Designing a nanobody against the phage PhiH1 repressor

The target is the phage PhiH1 repressor protein from Halobacteria: MVPADPSILEFLHSARDPYGDPAILSPSTVSKNVPFGADHVGTRLREDLQDNGLVEQTERGYYRLTPMGDRLMSGEIRPDELSDG

The starting binder is a nanobody, numbered sequentially along its chain: QVQLQQSGGGLVQAGGSLRLSCAASGRTFSLFYMGWFRQAPGKEREFVGGINLVSGRITYADSVRGRFTISRDDAKATVYLQMNSLKPEDTAVYYCATIGLKSRGSPNGLYFIWGQGTQVTVSS

Computed backbone of the complex, before any changes:
């Protein structure tokens, strides 16, 4: 977890398509809405946030929250959705 | 590394109130989630309520909505669970939990970091 991650996740959570689903966004768009540069945002999305199952790449250069990421940022998560550390 | 220290709990009569605390400590951290869970004897651990520490959004399980309230004190890195109108069915060990992210290569990647648990017993 680095300082950029909570901001990226919250922005992705706040951005909705017309059907209420998490919007599909580029690192460039996300970086205009959080206090971090596009390269840093892109690295976080591509690596730890995706590897941890919080975001998914929908096509080259585009990301959205997964269902698990969306529930996490809504404050609701089941005890069996994550491992015990 | 983050550690969670719980306090509060105990024995209370039905209709009473208790306040649980969950204080985070360790290296500099940016907590983004805190959840409350409970486990009654012979049952699986269940979600009680959670807070998005970035947005302030709070979600409650239906069984406690309107009776339990989550709040926070960011200066103390502490989250609270205020439990009002307690019922015997609220008797359980209560746990707070936050979420850690593992470096690449970990299964699932996300994991809970649990507090030590505190007993809440509601007598009829």
């Amino acid at each position: 977890m680095v300082p950029a991650d909570p901001s990226i996740l919250e922005f992705l959570h706040s951005a909705r398509d017309p059907y209420g689903d998490p919007a599909i966004l580029s690192p460039s768009t996300v970086s205009k809405n959080v206090p971090f540069g596009a390269d840093h945002v892109g690295t976080r999305l591509r690596e730890d946030l995706q590897d941890n199952g919080l975001v998914e790449q929908t096509e080259r250069g585009y990301y959205r929250l997964t269902p698990m990421g969306d529930r996490l940022m809504s404050g609701e998560i089941r005890p069996d959705e994550l491992s015990d550390g | 590394q983050v550690q969670l220290q719980q306090s509060g709990g105990g024995l209370v009569q039905a209709g009473g109130s208790l306040r649980l605390s969950c204080a985070a400590s360790g290296r500099t951290f940016s907590l983004f989630y805190m959840g409350w869970f409970r486990q009654a004897p012979g049952k699986e651990r269940e979600f009680v309520g959670g807070i998005n520490l970035v947005s302030g959004r709070i979600t409650y399980a239906d069984s406690v909505r309107g009776r339990f309230t989550i709040s926070r004190d960011d200066a103390k890195a502490t989250v609270y669970l205020q439990m009002n109108s307690l019922k015997p069915e609220d008797t359980a060990v209560y746990y707070c939990a936050t979420i850690g992210l593992k470096s690449r290569g970990s299964p699932n990647g996300l994991y809970f970091i649990w507090g030590q648990g505190t007993q809440v017993t509601v007598s009829s």

All structures and binding outcomes here come from computation, and none is measured.

What's the binding verdict on Arg57Ile + Ile99Phe in round 1? The binder's Arg57, in CDR2, rests against the target's His13 and Ser74, while Ile99, in CDR3, meets the target's Leu72 and Leu82.

Result: Unfavorable, with weaker predicted binding and no reliable pose. Phenylalanine may crowd the two leucines, or isoleucine may suit a polar patch poorly, but the effects cannot be separated. The starting sequence remains the working design.

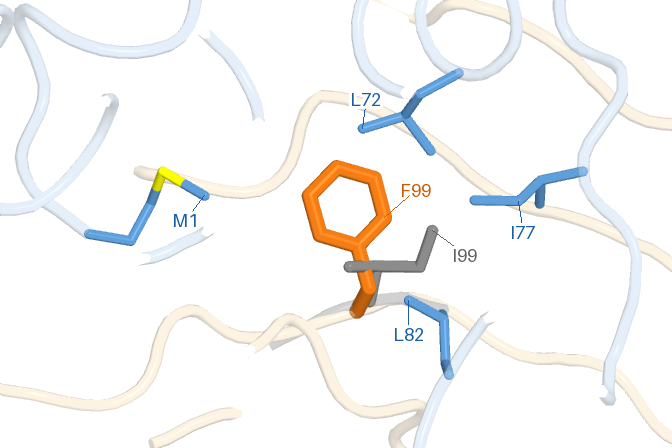
Ile99Phe near the target's Met1, Leu72, Ile77 and Leu82, with the old side chain gray, the new one orange and target residues blue. Only one of the repeated predictions is pictured each time, with dashes for its possible hydrogen bonds; a bond that most other predictions lack is treated as absent in the text.

Is round 2's Ser30Leu + Leu110Gln expected to increase affinity? The binder's Ser30, in CDR1, only grazes the target's Met1. Leu110, in CDR3, nestles among the target's Asn52, Leu54, Met68 and Leu82, and its backbone hydrogen-bonds to that asparagine.

Result: No; a decrease is expected, and the model cannot place the binder with confidence. A polar amide in a largely hydrophobic pocket is a plausible cause, though Ser30Leu may contribute. Neither is kept.

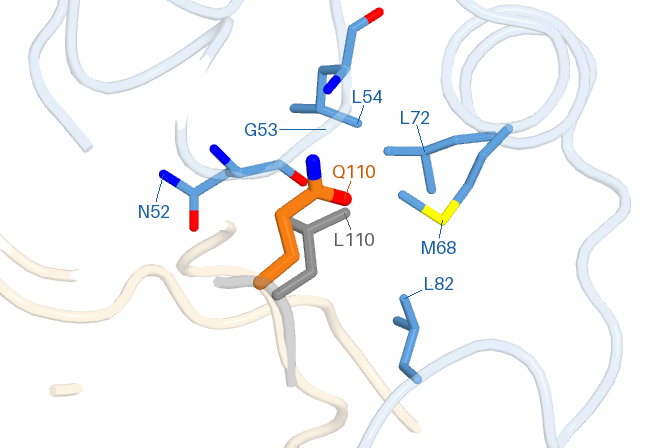
Leu110Gln, laid onto the earlier pose, with the target's Asn52, Leu54, Met68 and Leu82.

How does predicted affinity change with Leu110Tyr in round 3? This time the binder's leucine, in its pocket formed by the target's Asn52, Leu54, Met68 and Leu82, is replaced alone.

Result: Predicted affinity falls, with no dependable pose, so leucine stays. Tyrosine's rigid ring and hydroxyl probably fit poorly in a space suited to a smaller, nonpolar side chain.

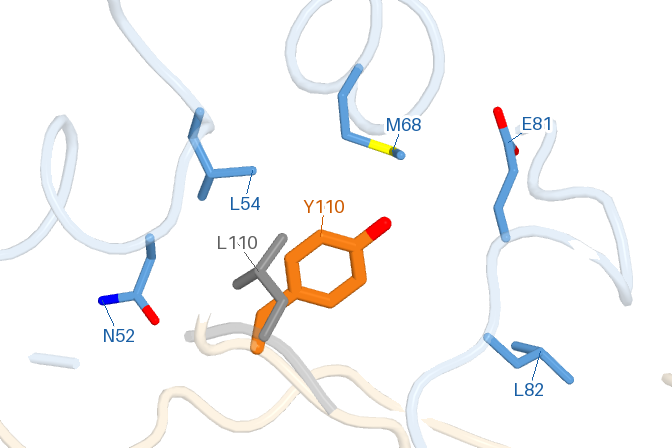
Leu110Tyr beside the target's Asn52, Leu54, Met68 and Leu82.

Where does Ile51Leu leave binding in round 4? The binder's Ile51, in CDR2, makes only glancing contact with the target's Gly75.

Result: Indifferent, with no real change predicted. Leucine has no consistent contact with the target, so this position likely contributes little directly. The working design is unchanged.

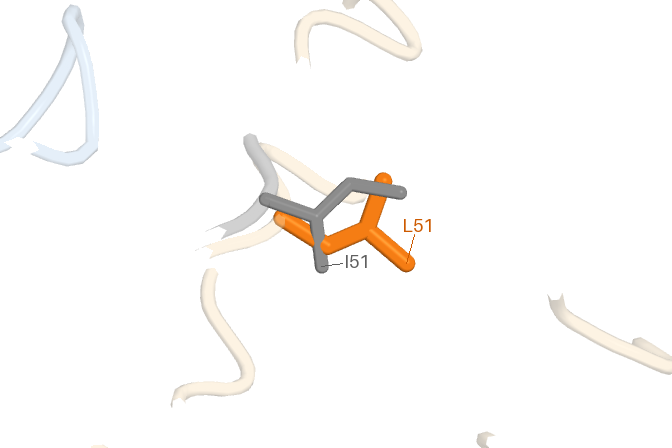
Ile51Leu, with no target residue close enough to be drawn.

Should Phe32Leu + Tyr111Arg raise affinity in round 5? The binder's Phe32, in CDR1, touches the target's Met1, Pro6, Leu72 and Met73. Tyr111, in CDR3, lies against the target's last residue, Gly85.

Result: Yes, an increase is expected, and the pair enters the working design. Leu32 retains only Met1 and Pro6, while Arg111 keeps Gly85 and adds a hydrogen bond to the backbone of the target's Asp84. Elsewhere, the binder's Asn52 and Val54 lose the target's Glu10, and Ile99 loses Leu72. A positive side chain plausibly suits the target's acidic tail, but neither substitution can be credited alone.

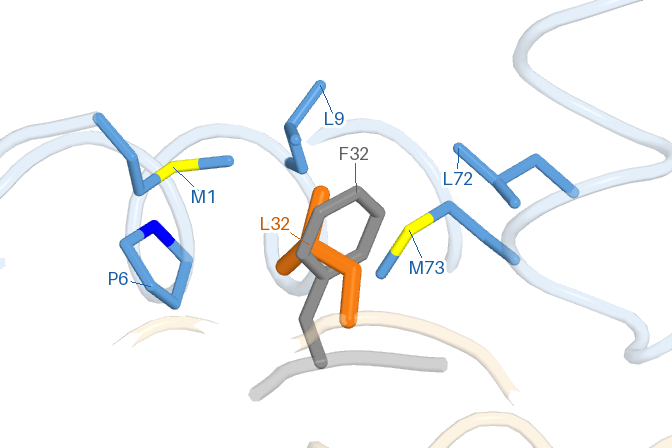
Phe32Leu with the target's Met1, Pro6, Leu72 and Met73.

What happens to predicted affinity with Arg104Ser in round 6? The binder's Arg104, in CDR3, forms a salt bridge with the target's Glu47 in the starting model, but now merely brushes Asp48 and Asp51.

Result: Predicted affinity falls, and arginine stays. Ser104 makes a backbone hydrogen bond to the target's Asp48, while the binder's Trp114 loses its hydrogen bond to Asp84. That distant loss may matter, but the local contacts do not explain the decline.

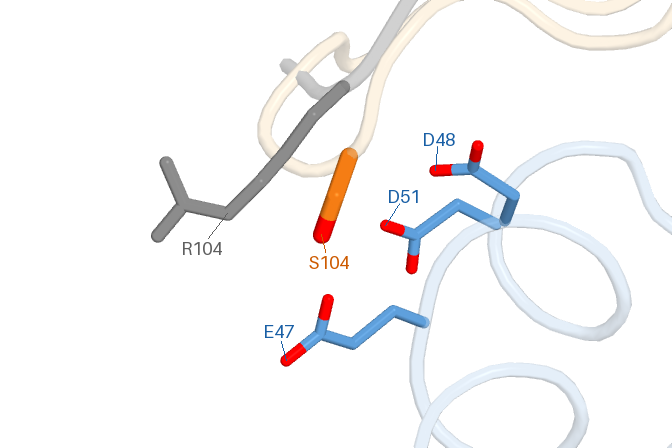
Arg104Ser near the target's Glu47, Asp48 and Asp51.

What's the verdict on Ile51Thr + Ile58Val in round 7? These binder CDR2 residues skim the target's Gly75 and Ser74, respectively.

Result: Indifferent; predicted binding is about the same, and the pair is set aside. Both smaller side chains remain at the fringe, which probably explains the tolerance. The binder's Leu32 and Ile99 regain the target's Leu72 without evident benefit.

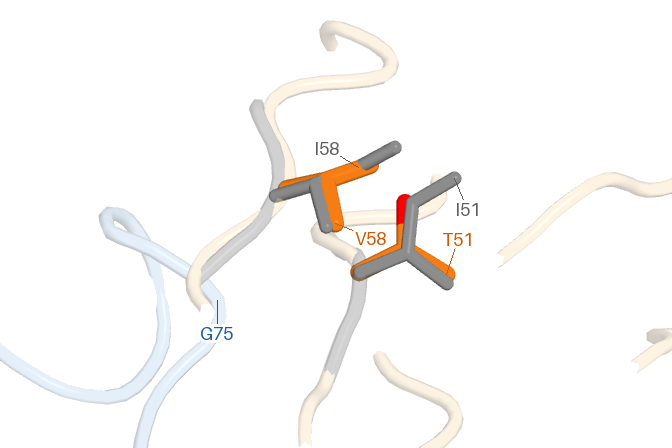
Ile51Thr + Ile58Val with the target's Gly75.

Is Phe112Val expected to increase affinity in round 8? The binder's Phe112, in CDR3, sits against the target's Ile77, Arg78, Pro79 and Leu82, and makes backbone-to-backbone hydrogen bonds with Ser83 and Gly85.

Result: No; a large decrease is expected, and no trustworthy pose emerges. Valine is hydrophobic too, but probably too short to span this loop, and the ring may also steady the backbone pairing. Phenylalanine is retained.

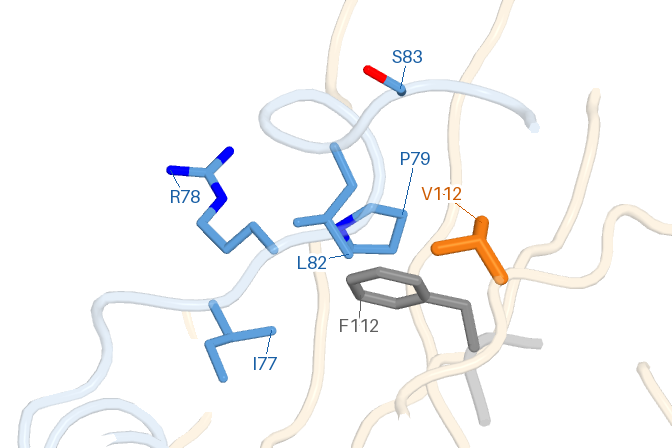
Phe112Val with the target's Ile77, Arg78, Pro79, Leu82 and Ser83.

How does predicted affinity respond to Asn52Arg in round 9? The binder's own Asn52, in CDR2, leans on the target's Met73 and hydrogen-bonds to its backbone.

Result: Predicted affinity falls, and the binder's placement becomes uncertain. A long, charged side chain may lack room where CDR2 meets this helix. The substitution is dropped.

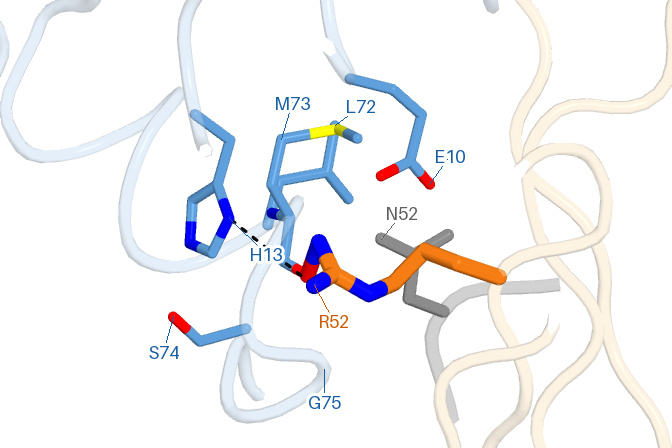
The binder's Asn52Arg near the target's Glu10, His13, Met73 and Ser74.

What's the binding verdict on Ser55Phe + Leu110Gly in round 10? The binder's Ser55, in CDR2, lightly touches the target's Glu10 and Met73, while Leu110 fills the pocket at the target's Asn52, Leu54, Met68 and Leu82.

Result: Unfavorable, with weaker binding predicted, so neither is adopted. Phe55 rests on Glu10, and Gly110 keeps just a faint contact with the target's Asn52. The binder gains contacts from Phe37 to Leu82, Arg57 to Glu10 (a salt bridge) and Arg104 to Asp48, but Arg111 loses its packing against Gly85 and Phe112 loses Pro79. An emptied pocket would fit the other results at position 110, although Ser55Phe may share responsibility.

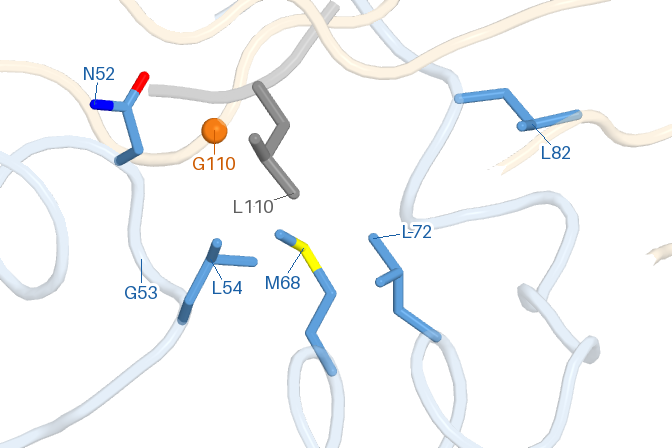
Leu110Gly with the target's Asn52, Leu54, Met68 and Leu82.

Is an affinity gain expected from Asn52Ser in round 11? The binder's asparagine still contacts the target's Met73 and hydrogen-bonds to its backbone.

Result: Yes, a large increase is expected, and serine joins the working design. Ser52 touches Met73 without the hydrogen bond, which the binder's Ser55 now supplies. The binder's Val54 also reaches Met73, and Leu32 reaches Leu72. Taken with the arginine result, this suggests that a small residue lets CDR2 settle better against the helix.

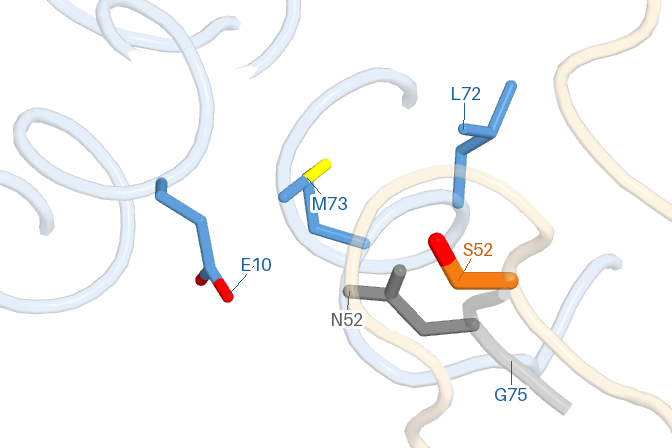
The binder's Asn52Ser near the target's Glu10, Leu72, Met73 and Gly75.

What does Arg104Ser do to predicted affinity in round 12? With Ser52 now in the binder, Arg104 only grazes the target's Asp48.

Result: Predicted affinity holds steady, and arginine is kept. Ser104 hydrogen-bonds to Asp48 through backbone and side chain, and the binder's Trp114 gains contact with the target's Pro79. The contrast with round 6 suggests that this substitution's effect depends on the surrounding design.

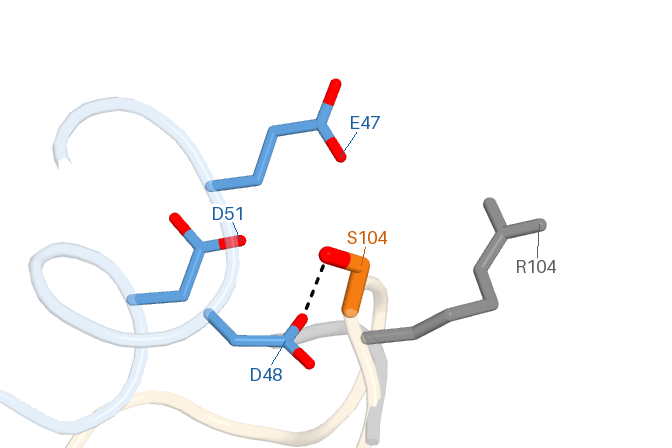
Arg104Ser beside the target's Glu47, Asp48 and Asp51.

Where does Leu32Ile leave binding in round 13? The binder's Leu32 lies against the target's Met1 and Leu72.

Result: Unfavorable, with weaker predicted binding, so leucine remains. Ile32 touches the same residues, but the binder's Ile99 loses Leu72. Branching closer to the backbone may disturb neighboring side chains, though that lost contact is a weak explanation, since it also disappears in round 5.

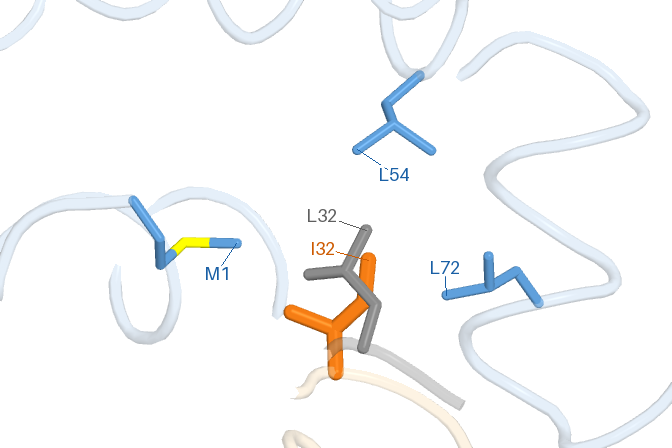
Leu32Ile with the target's Met1, Leu54 and Leu72.

Should Phe29Leu raise affinity in round 14? The binder's Phe29, in CDR1, has only a passing contact with the target's Met1.

Result: No; no change is expected. Leucine is just as peripheral, so the ring probably adds little to the interface. The working design keeps Phe29.

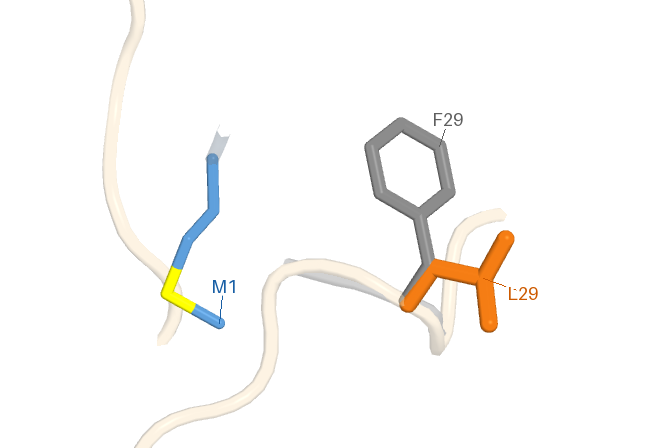
Phe29Leu near the target's Met1.

How does predicted affinity change with Gly50His + Arg57Gln in round 15? In the binder's CDR2, Gly50 skims the target's Gly75, while Arg57 touches His13 and Ser74 and forms a salt bridge with Glu10.

Result: Predicted affinity falls sharply, and both are discarded. His50 hydrogen-bonds to the Gly75 backbone, but Gln57 retains only Ser74. The binder's Phe29 and Ser30 pick up the target's N-terminal residues, while Leu32, Tyr33 and Phe47 lose the target's Leu72, Gly75 and Glu76, respectively. Histidine's bulk may shift the binder, the lost charge may hurt, or both.

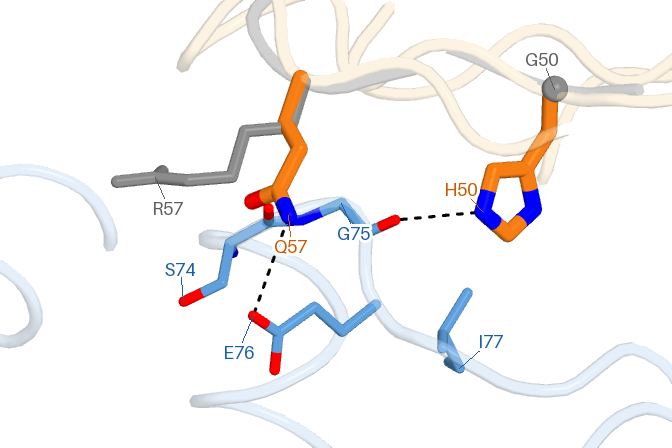
Gly50His + Arg57Gln, with the old binder laid onto the new pose, near the target's Ser74, Gly75, Glu76 and Ile77.

What's the binding verdict on Tyr33Phe in round 16? The binder's Tyr33, in CDR1, rests on the target's Gly75 and Ile77.

Result: Favorable, with stronger binding predicted, and the substitution is kept. Phe33 preserves both contacts and adds the target's Leu72, which the binder's Ile99 gives up. Arg111 also regains its hydrogen bond to the target's Asp84 backbone. Removing the hydroxyl likely lets the ring sit more comfortably on this nonpolar surface.

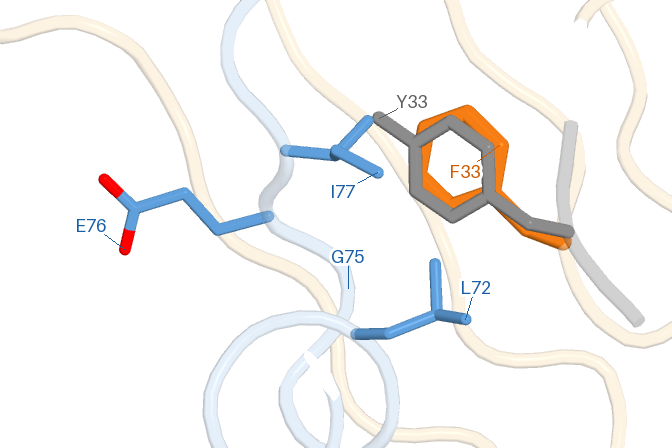
Tyr33Phe with the target's Leu72, Gly75, Glu76 and Ile77.

The best design overall carries Phe32Leu + Tyr33Phe + Asn52Ser + Tyr111Arg. It has a confidently modelled interface and far stronger predicted binding than the start.

Its sequence is: QVQLQQSGGGLVQAGGSLRLSCAASGRTFSLLFMGWFRQAPGKEREFVGGISLVSGRITYADSVRGRFTISRDDAKATVYLQMNSLKPEDTAVYYCATIGLKSRGSPNGLRFIWGQGTQVTVSS

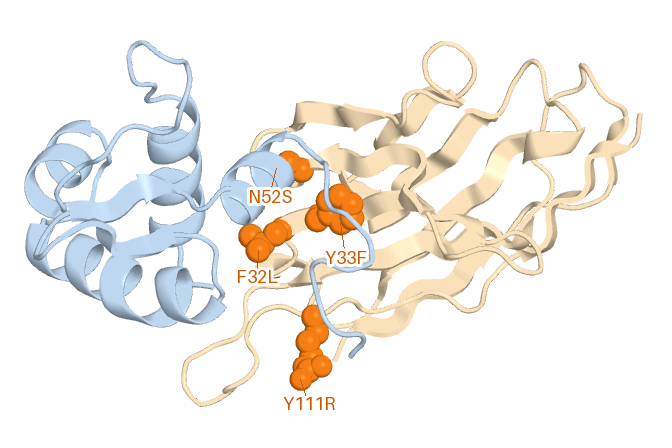
The final complex, with the target pale blue, the binder pale orange and the side chains that differ from the start as orange spheres.

For this target, the predictions favor well-fitted hydrophobic side chains at the center of the interface. The binder's Phe112 covers the target's Ile77, Pro79 and Leu82 while pairing with the tail's backbone, and Leu110 fills the pocket lined by the target's Leu54, Met68 and Leu82. Around the target's Leu72, they prefer leucine to isoleucine at binder position 32 and phenylalanine to tyrosine at 33.

Beside the target's Met73, they favor a small serine at binder position 52, with Ser55 supplying the hydrogen bond to the target's backbone. The binder's Arg111 looks well matched to the acidic tail, although its benefit is seen only together with Leu32. Arg104, which pairs with the target's Glu47 in the final model, matters less consistently, and binder positions 29, 51 and 58 tolerate the modest changes tried.

The predictions argue against valine at binder position 112, tyrosine at 110 and arginine at 52. With less certainty, because these come from paired substitutions, they also discourage glutamine or glycine at 110, added bulk at 50 or 99, and removing Arg57.